The target, a bacterial ACT domain-containing protein: MPKQFVVQVTNKPGQMALLAEQMAARGVDLRAIGGGGLGEVGHFIMTTADDDTARKVLEDGGWTFLEGESLLAEVDDRPGGMAKIARALADANVNVLGHLFIGRWGDRATFAFVVDDPEKARPILERH

The starting binder, a 77-residue helical minibinder: STPKDRVMGEFMSKAARALFTSWLKGHINNEETDRVKAKFSKKIDKLKEREELTAEELAEELDKLMEELKAELKKYE

Predicted structure:
């Protein structure tokens, strides 16, 4: 499975653009990106089709980052869909480190999850 | 939800997962993804129009369609 990268950034304008420019300069196509932040620190969550090059870009650029497996789940495109999956993971003591919107087909939304225990999370996410 | 709605929802979940897994792995690009979705959406809509099918019969037709989708995605590997 492709990996997700969780990249810690200073929560200021231009960080996403800088990261995207560094990836593009090395030919890395970013396929899914999400992010957030509170106060002075933010993060970007991304996937690529070329994990090895992406890792090198992150290392060469001096970014603080973590890697994890991408685990897919379908979420009902209605209130409560994400909550159902989050509750199932919590009941199994799996911590969600991040999630990314991947795409939609019909009324089904697909997300990628980064978790602290992928082996425990996988059967839970695959049932949904 | 009805039994046919449940069968269709399960198919859509599996189909989306297969398509977006292929995309995430880099086998298929955005343009190709859109074409596959359009092609199979037409086939799905035609099955929905067959109101005479039972839920079991619909499931059988969707299983065949899943194999077609897997074969289509295999072409990009």
């Amino acid at each position: 499975m492709p990996k997700q990268f969780v990249v810690q950034v200073t929560n200021k304008p231009g960080q996403m653009a800088l990261l995207a420019e560094q990836m593009a300069a090395r030919g890395v196509d970013l396929r899914a990106i999400g992010g957030g932040g509170l106060g002075e620190v933010g993060h970007f969550i991304m996937t690529t089709a070329d994990d090895d090059t992406a890792r090198k870009v992150l290392e060469d650029g001096g970014w603080t980052f973590l890697e994890g497996e991408s685990l897919l789940a379908e979420v009902d495109d209605r209130p409560g869909g994400m909550a159902k999956i989050a509750r199932a993971l919590a009941d199994a003591n799996v911590n969600v480190l991040g999630h990314l919107f991947i795409g939609r087909w019909g009324d089904r939304a697909t997300f990628a999850f980064v978790v602290d225990d992928p082996e425990k999370a996988r059967p839970i996410l695959e049932r949904h | 939800s009805t039994p046919k709605d449940r069968v269709m929802g399960e198919f859509m979940s599996k189909a989306a997962r297969a398509l977006f897994t292929s995309w995430l792995k880099g086998h298929i690009n955005n343009e190709e993804t859109d074409r596959v979705k359009a092609k199979f959406s037409k086939k799905i809509d035609k099955l929905k129009e067959r109101e005479e099918l039972t839920a079991e019969e619909l499931a059988e037709e969707l299983d065949k369609l899943m194999e077609e989708l897997k074969a289509e995605l295999k072409k990009y590997e």

The site lies mostly on target strands, which carry Arg31, Leu72, Glu74, Ile102, Trp105 and Arg108. The binder lays its first helix across them, and its other two helices also reach Trp105. All structures and binding changes here are computed, and none has been checked by measurement.

## Design 1

Q: What do M12E and R17S in the binder's first helix do, together with G26W in the following loop?

A: They are predicted to weaken binding greatly. Binder Met12 originally rests on target Trp105, while binder Arg17 forms a salt bridge with target Glu74 and hydrogen-bonds to the Leu72 backbone. The variant has no reliable placement, and no single replacement can be blamed.

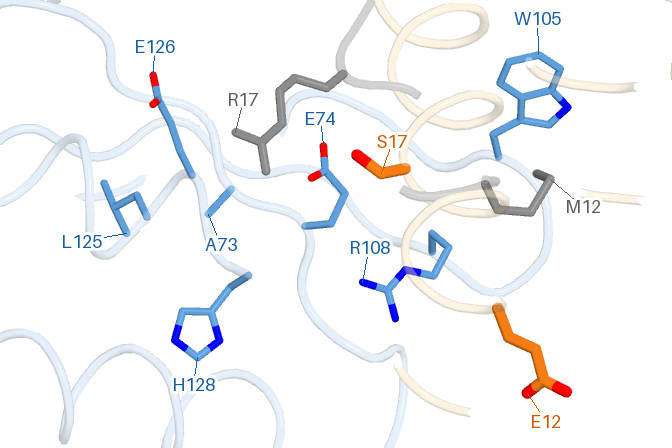
R17S and M12E are overlaid on the earlier pose near target Glu74 and Trp105, with old side chains gray, new ones orange and target residues blue. These views use one predicted model apiece and draw its polar contacts as dashes; the description keeps to bonds found in a majority of the models.

## Design 2

Q: How does S13K fare alongside the third-helix replacements D63K and L69F?

A: The calculation strongly disfavors the set. Binder Ser13 hydrogen-bonds to target Arg108, where lysine would bring like charges together. Binder Leu69 touches target Trp105, and binder Asp63 has no steady partner. With the new complex uncertain, repulsion is only one possible cause.

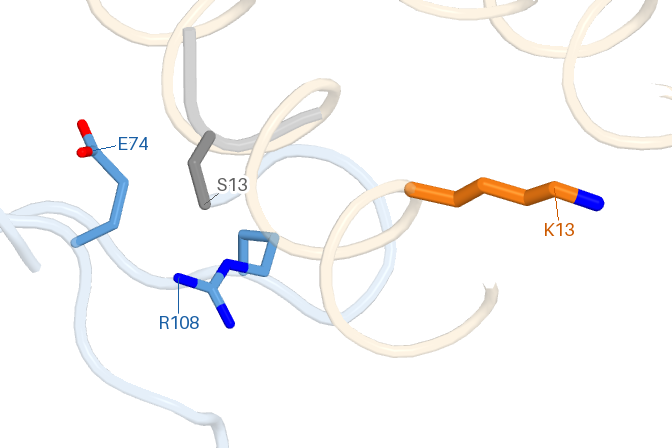
S13K is overlaid on the earlier pose beside target Glu74 and Arg108.

## Design 3

Q: What about R17H and L24S, with S41Y in the second helix?

A: Binding is predicted to weaken, and the pose is uncertain. Each replacement puts a contact at risk: Arg17's salt bridge to target Glu74, Leu24's nonpolar fit against target Pro2 and Thr47, and Ser41's hydrogen bond to target Trp105.

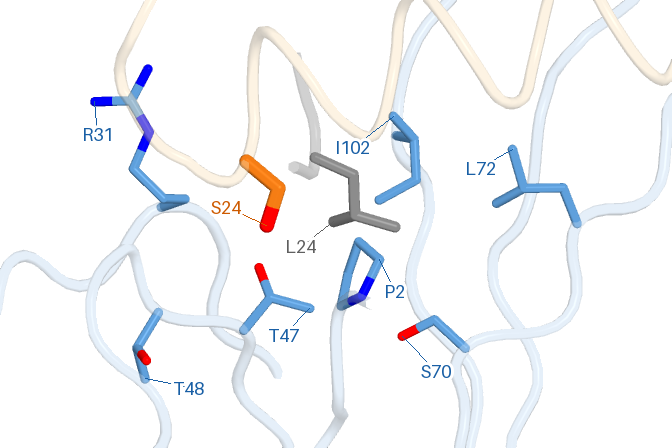
L24S is shown with target Pro2, Thr47 and Ile102.

## Design 4

Q: What does T21K do in the first helix?

A: It is strongly disfavored by the calculation. Binder Thr21 only grazes target Leu72, and the lysine variant cannot be placed reliably, so the contacts do not explain the loss.

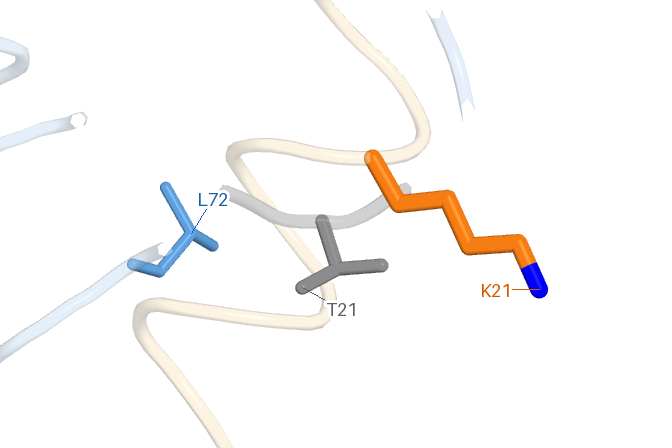
T21K appears beside target Leu72.

## Design 5

Q: How does S41D fare alone?

A: Much weaker binding is predicted, without a dependable pose. Serine's hydroxyl, which hydrogen-bonds to target Trp105, gives way to a carboxylate. That charge may be costly in this version of the interface.

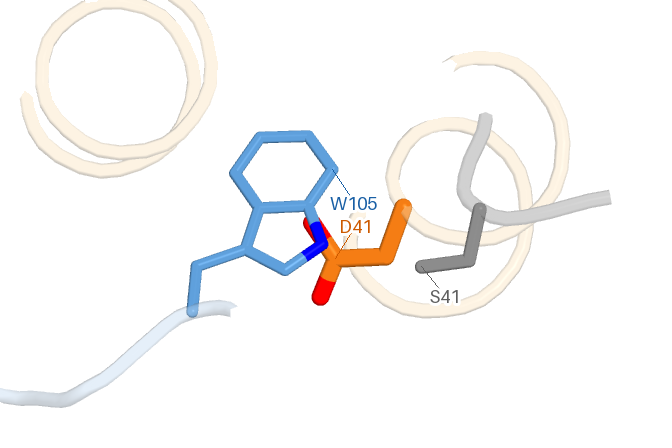
S41D is overlaid on the earlier pose next to target Trp105.

## Design 6

Q: What is the effect of M12V?

A: The calculation disfavors it and leaves the pose unsettled. Short, branched valine may fail to reach target Trp105 as methionine does, and it suits a helix less well. The starting binder remains the working design.

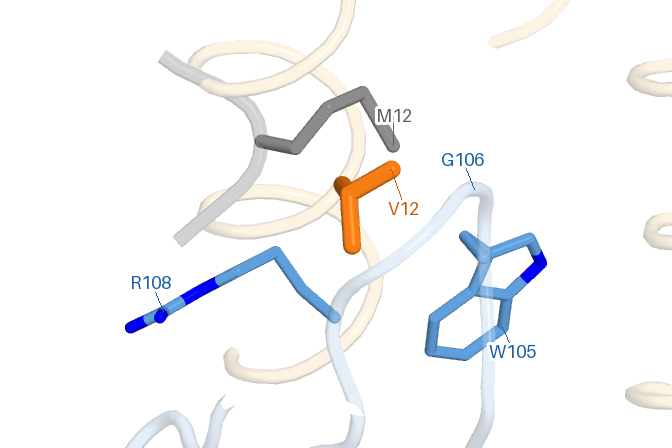
M12V is shown near target Trp105, Gly106 and Arg108.

## Design 7

Q: What happens with I28L, in the loop after the first helix?

A: It is predicted to strengthen binding greatly, and it enters the working design. Both residues make a backbone hydrogen bond to target Arg31. Elsewhere, the backbone of binder Gly9 gains a bond to target Arg108. Leucine may let the loop settle differently, but the local contacts do not explain the gain.

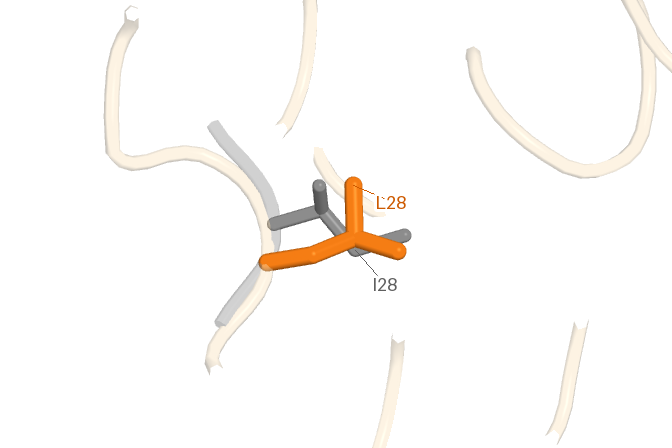
I28L is shown with no target residue near enough to draw.

## Design 8

Q: What does A16S do in the first helix?

A: Predicted binding is essentially unchanged, so alanine stays. In the working design, either small side chain only brushes target Glu74, Trp105, Arg108 and Thr110, and the hydroxyl adds no steady bond.

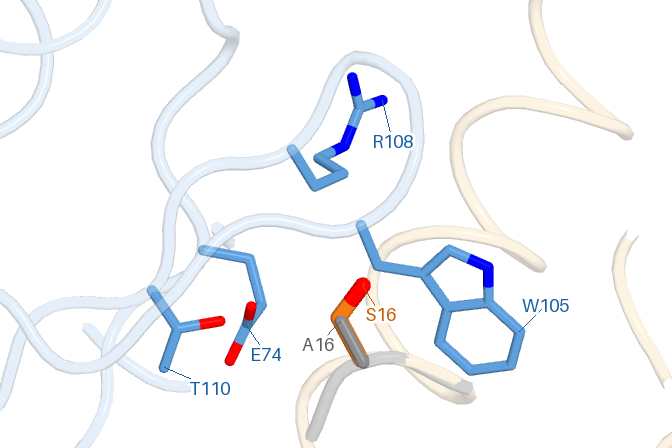
A16S is shown among target Glu74, Trp105, Arg108 and Thr110.

## Design 9

Q: And A16E at the same position?

A: This is strongly disfavored by the calculation, with no reliable pose. Since serine is tolerated, the trouble may be glutamate's greater size or its negative charge near target Glu74 and Asp107.

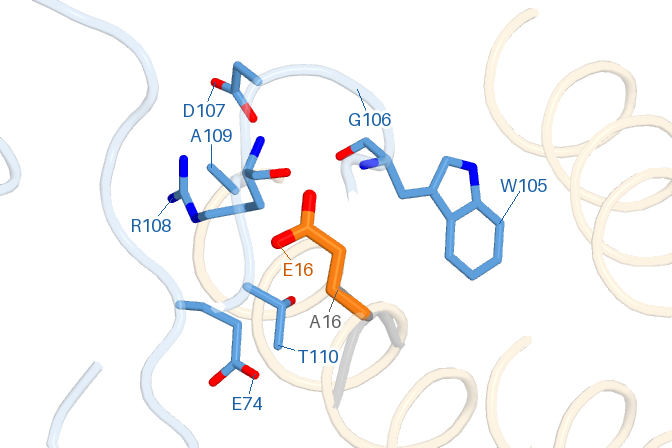
A16E is overlaid on the earlier pose near target Glu74, Asp107 and Arg108.

## Design 10

Q: How does S13A compare with the working design?

A: It is predicted to weaken binding sharply. Alanine still touches target Glu74 but lacks the hydroxyl that bonds to target Arg108, and binder Gly9 loses its bond to that arginine too. Serine appears to hold this patch together here.

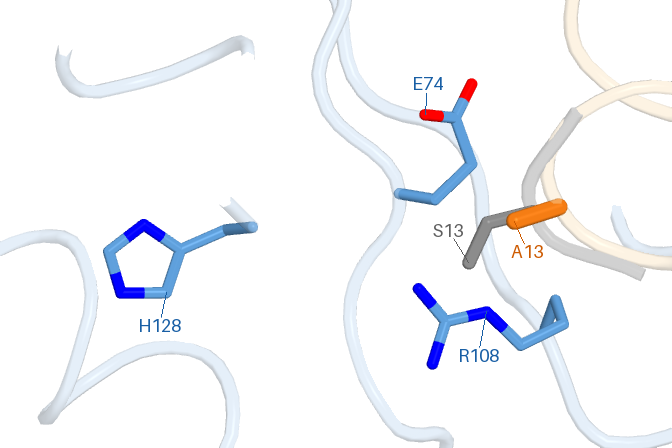
S13A appears with target Glu74, Arg108 and His128.

## Design 11

Q: What follows from combining F20N, L28Y and K37W?

A: The calculation strongly disfavors them and finds no trustworthy placement. Binder Phe20, in the first helix, covers target Ile102, Gly103, Arg104 and Thr110, which small, polar asparagine probably cannot do. Binder Lys37, in the second, bonds to the target's Arg104 backbone and lies against Trp105. The three effects cannot be separated.

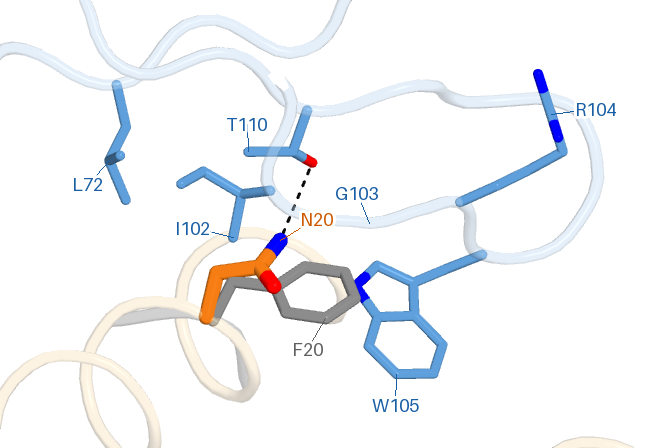
F20N is shown with target Ile102, Gly103, Arg104 and Thr110.

## Design 12

Q: What does K25M do at the end of the first helix?

A: A large loss of binding is predicted, and the pose becomes uncertain. Lysine leans on target Pro2, as methionine plausibly could, so that contact offers little explanation.

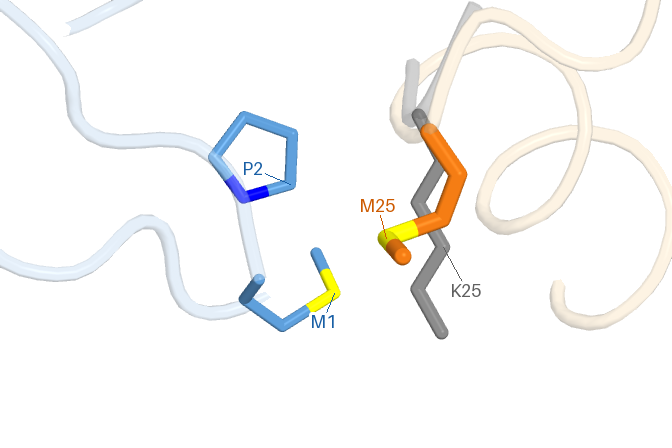
K25M is overlaid on the earlier pose beside target Met1 and Pro2.

## Design 13

Q: How do R17L, L28E and L69M fare together?

A: They are strongly disfavored by the calculation, with no clear pose. Leucine cannot reproduce Arg17's salt bridge to target Glu74 or its bonds to the target backbone at Leu72, Leu125 and His128. The other replacements, near target Arg31 and Trp105, may also contribute.

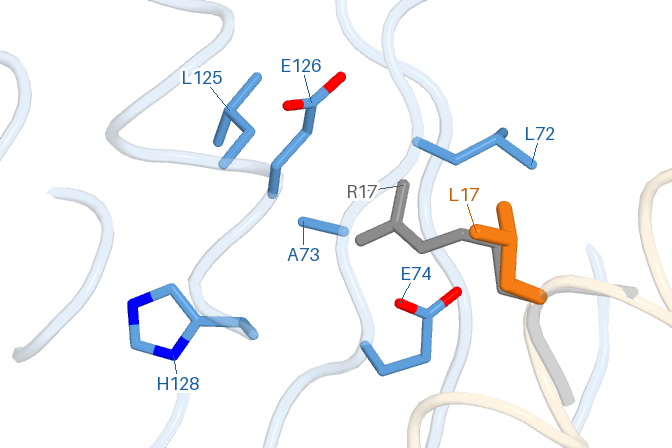
R17L is overlaid on the earlier pose near target Leu72, Glu74, Leu125 and His128.

## Design 14

Q: What comes of A16R and S41D, with M66L in the third helix?

A: They are predicted to strengthen binding, and all three join the working design. Where alanine hardly reached the target, binder Arg16 forms salt bridges with target Glu74 and Asp107, lies along Trp105 and Arg108, and bonds to the Trp105 backbone. Binder Asp41 keeps the hydrogen bond to target Trp105, and position 66 still has no steady contact.

Binder Ser13 now bonds to target Glu74, and both it and binder Gly9 release target Arg108. Binder Phe20 gains contact with target Trp105. Arg16 is a plausible source of the gain, since S41D alone was disfavored in the starting binder, but no design isolates it.

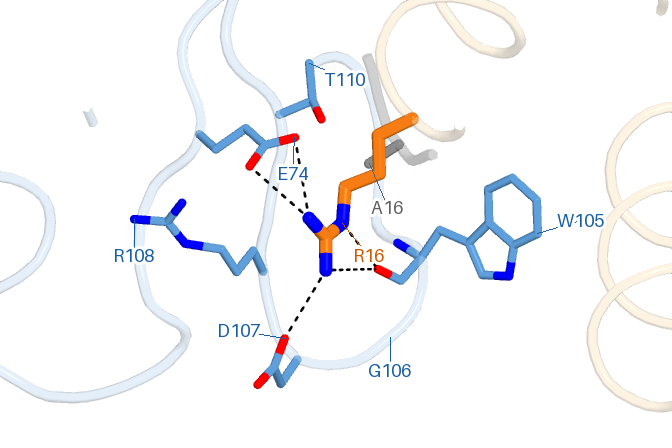
A16R is shown among target Glu74, Trp105, Asp107 and Arg108.

## Design 15

Q: What does L28Y do by itself?

A: The calculation disfavors it. The backbone hydrogen bond to target Arg31 survives, so the contacts give no reason, though the bulky ring may suit the binder's loop less well.

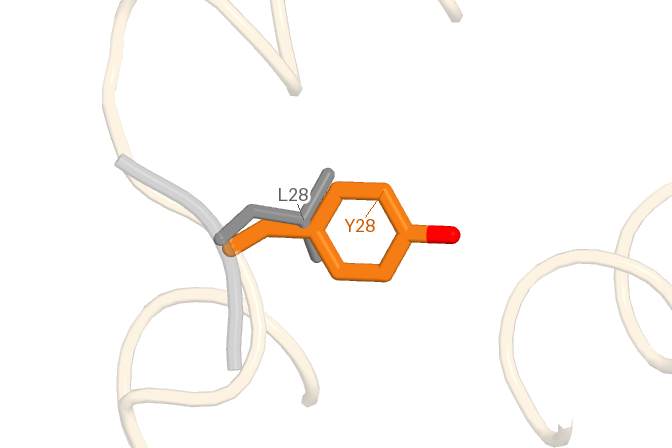
L28Y is shown with no target residue within drawing range.

## Design 16

Q: What about R17M, G26M and L28Q?

A: Together they are predicted to weaken binding. Binder Met17 touches target Leu72 but loses arginine's hydrogen bond there, while binder Gln28 keeps the backbone bond to target Arg31. Where glycine made only glancing contact, binder Met26 nestles against target Asp29, Leu30, Arg31, Thr48 and Ala49. Added contact evidently does not guarantee a better prediction.

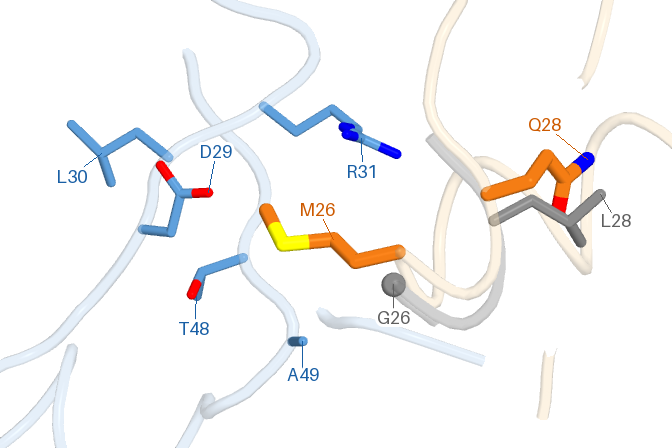
G26M and L28Q appear with target Asp29, Leu30, Arg31, Thr48 and Ala49.

## Design 17

Q: How does D41I fare?

A: It is disfavored by the calculation. Isoleucine loses the hydrogen bond to target Trp105 and scarcely meets the ring. Binder Arg16 also ends up close to the like-charged target Arg108, which may add to the cost.

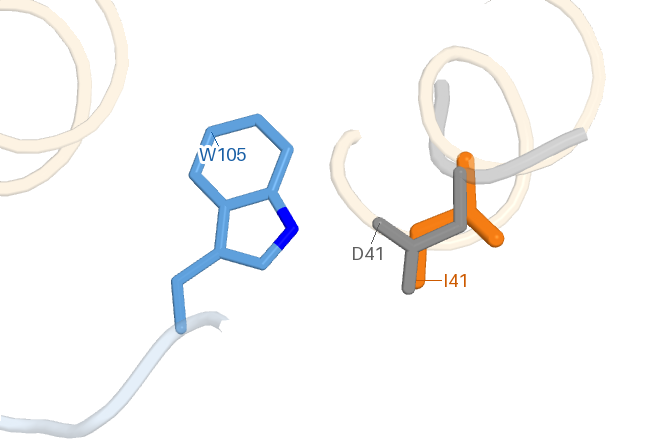
D41I is shown beside target Trp105.

## Design 18

Q: What do R16V, W23F and L28P do together?

A: They are predicted to weaken binding greatly, leaving no dependable pose. Valine cannot form Arg16's salt bridges. Phenylalanine is smaller than first-helix Trp23, which covers target Arg31, Ala32 and Ile102, and proline may disturb the loop's backbone bond to Arg31. Any of these could matter.

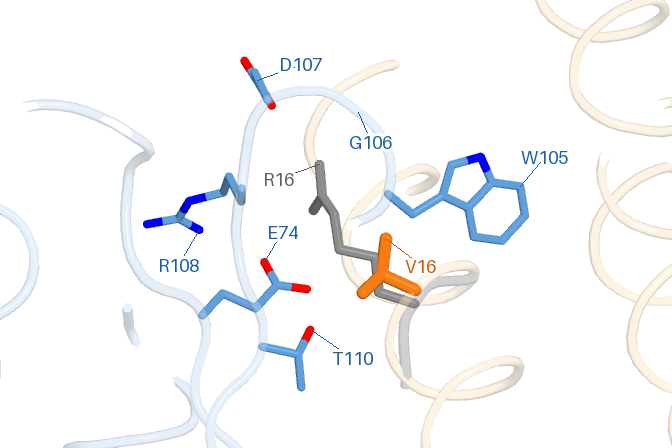
R16V is overlaid on the earlier pose near target Glu74, Trp105 and Asp107.

## The final design

The best overall is design 14, which carries A16R, I28L, S41D and M66L and is strongly favored over the start by the calculation: STPKDRVMGEFMSKARRALFTSWLKGHLNNEETDRVKAKFDKKIDKLKEREELTAEELAEELDKLLEELKAELKKYE

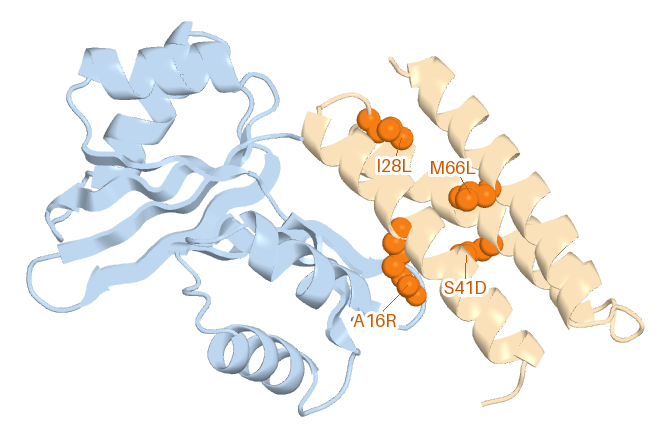
The final complex shows the target in pale blue and the binder in pale orange, with side chains that differ from the start as orange spheres.

## What this target wants

The predictions favor a binder that surrounds target Trp105 with nonpolar surface, supplied by Met12, Ala15, Leu19, Phe40, Leu69 and the chain of Lys37, plus a hydrogen-bond partner at position 41. The binder's aromatic Phe20 and Trp23, with Leu24, cover the patch around target Ile102. Backbone bonds from binder positions 23 and 28 hold target Arg31, and leucine is the preferred side chain among those tried at 28.

Near target Glu74 and Asp107, the favored binder has arginine at 16, a small hydrogen-bonding serine at 13, and arginine at 17 reaching the target backbone. Aspartate at 41 is favored only in the design that also carries Arg16, Leu28 and Leu66.

As single replacements in the binder, the predictions argue against valine at 12, alanine at 13, glutamate at 16, lysine at 21, methionine at 25, tyrosine at 28 and isoleucine at 41. Even positions with little side-chain contact, such as 21 and 28, can shift predicted binding greatly.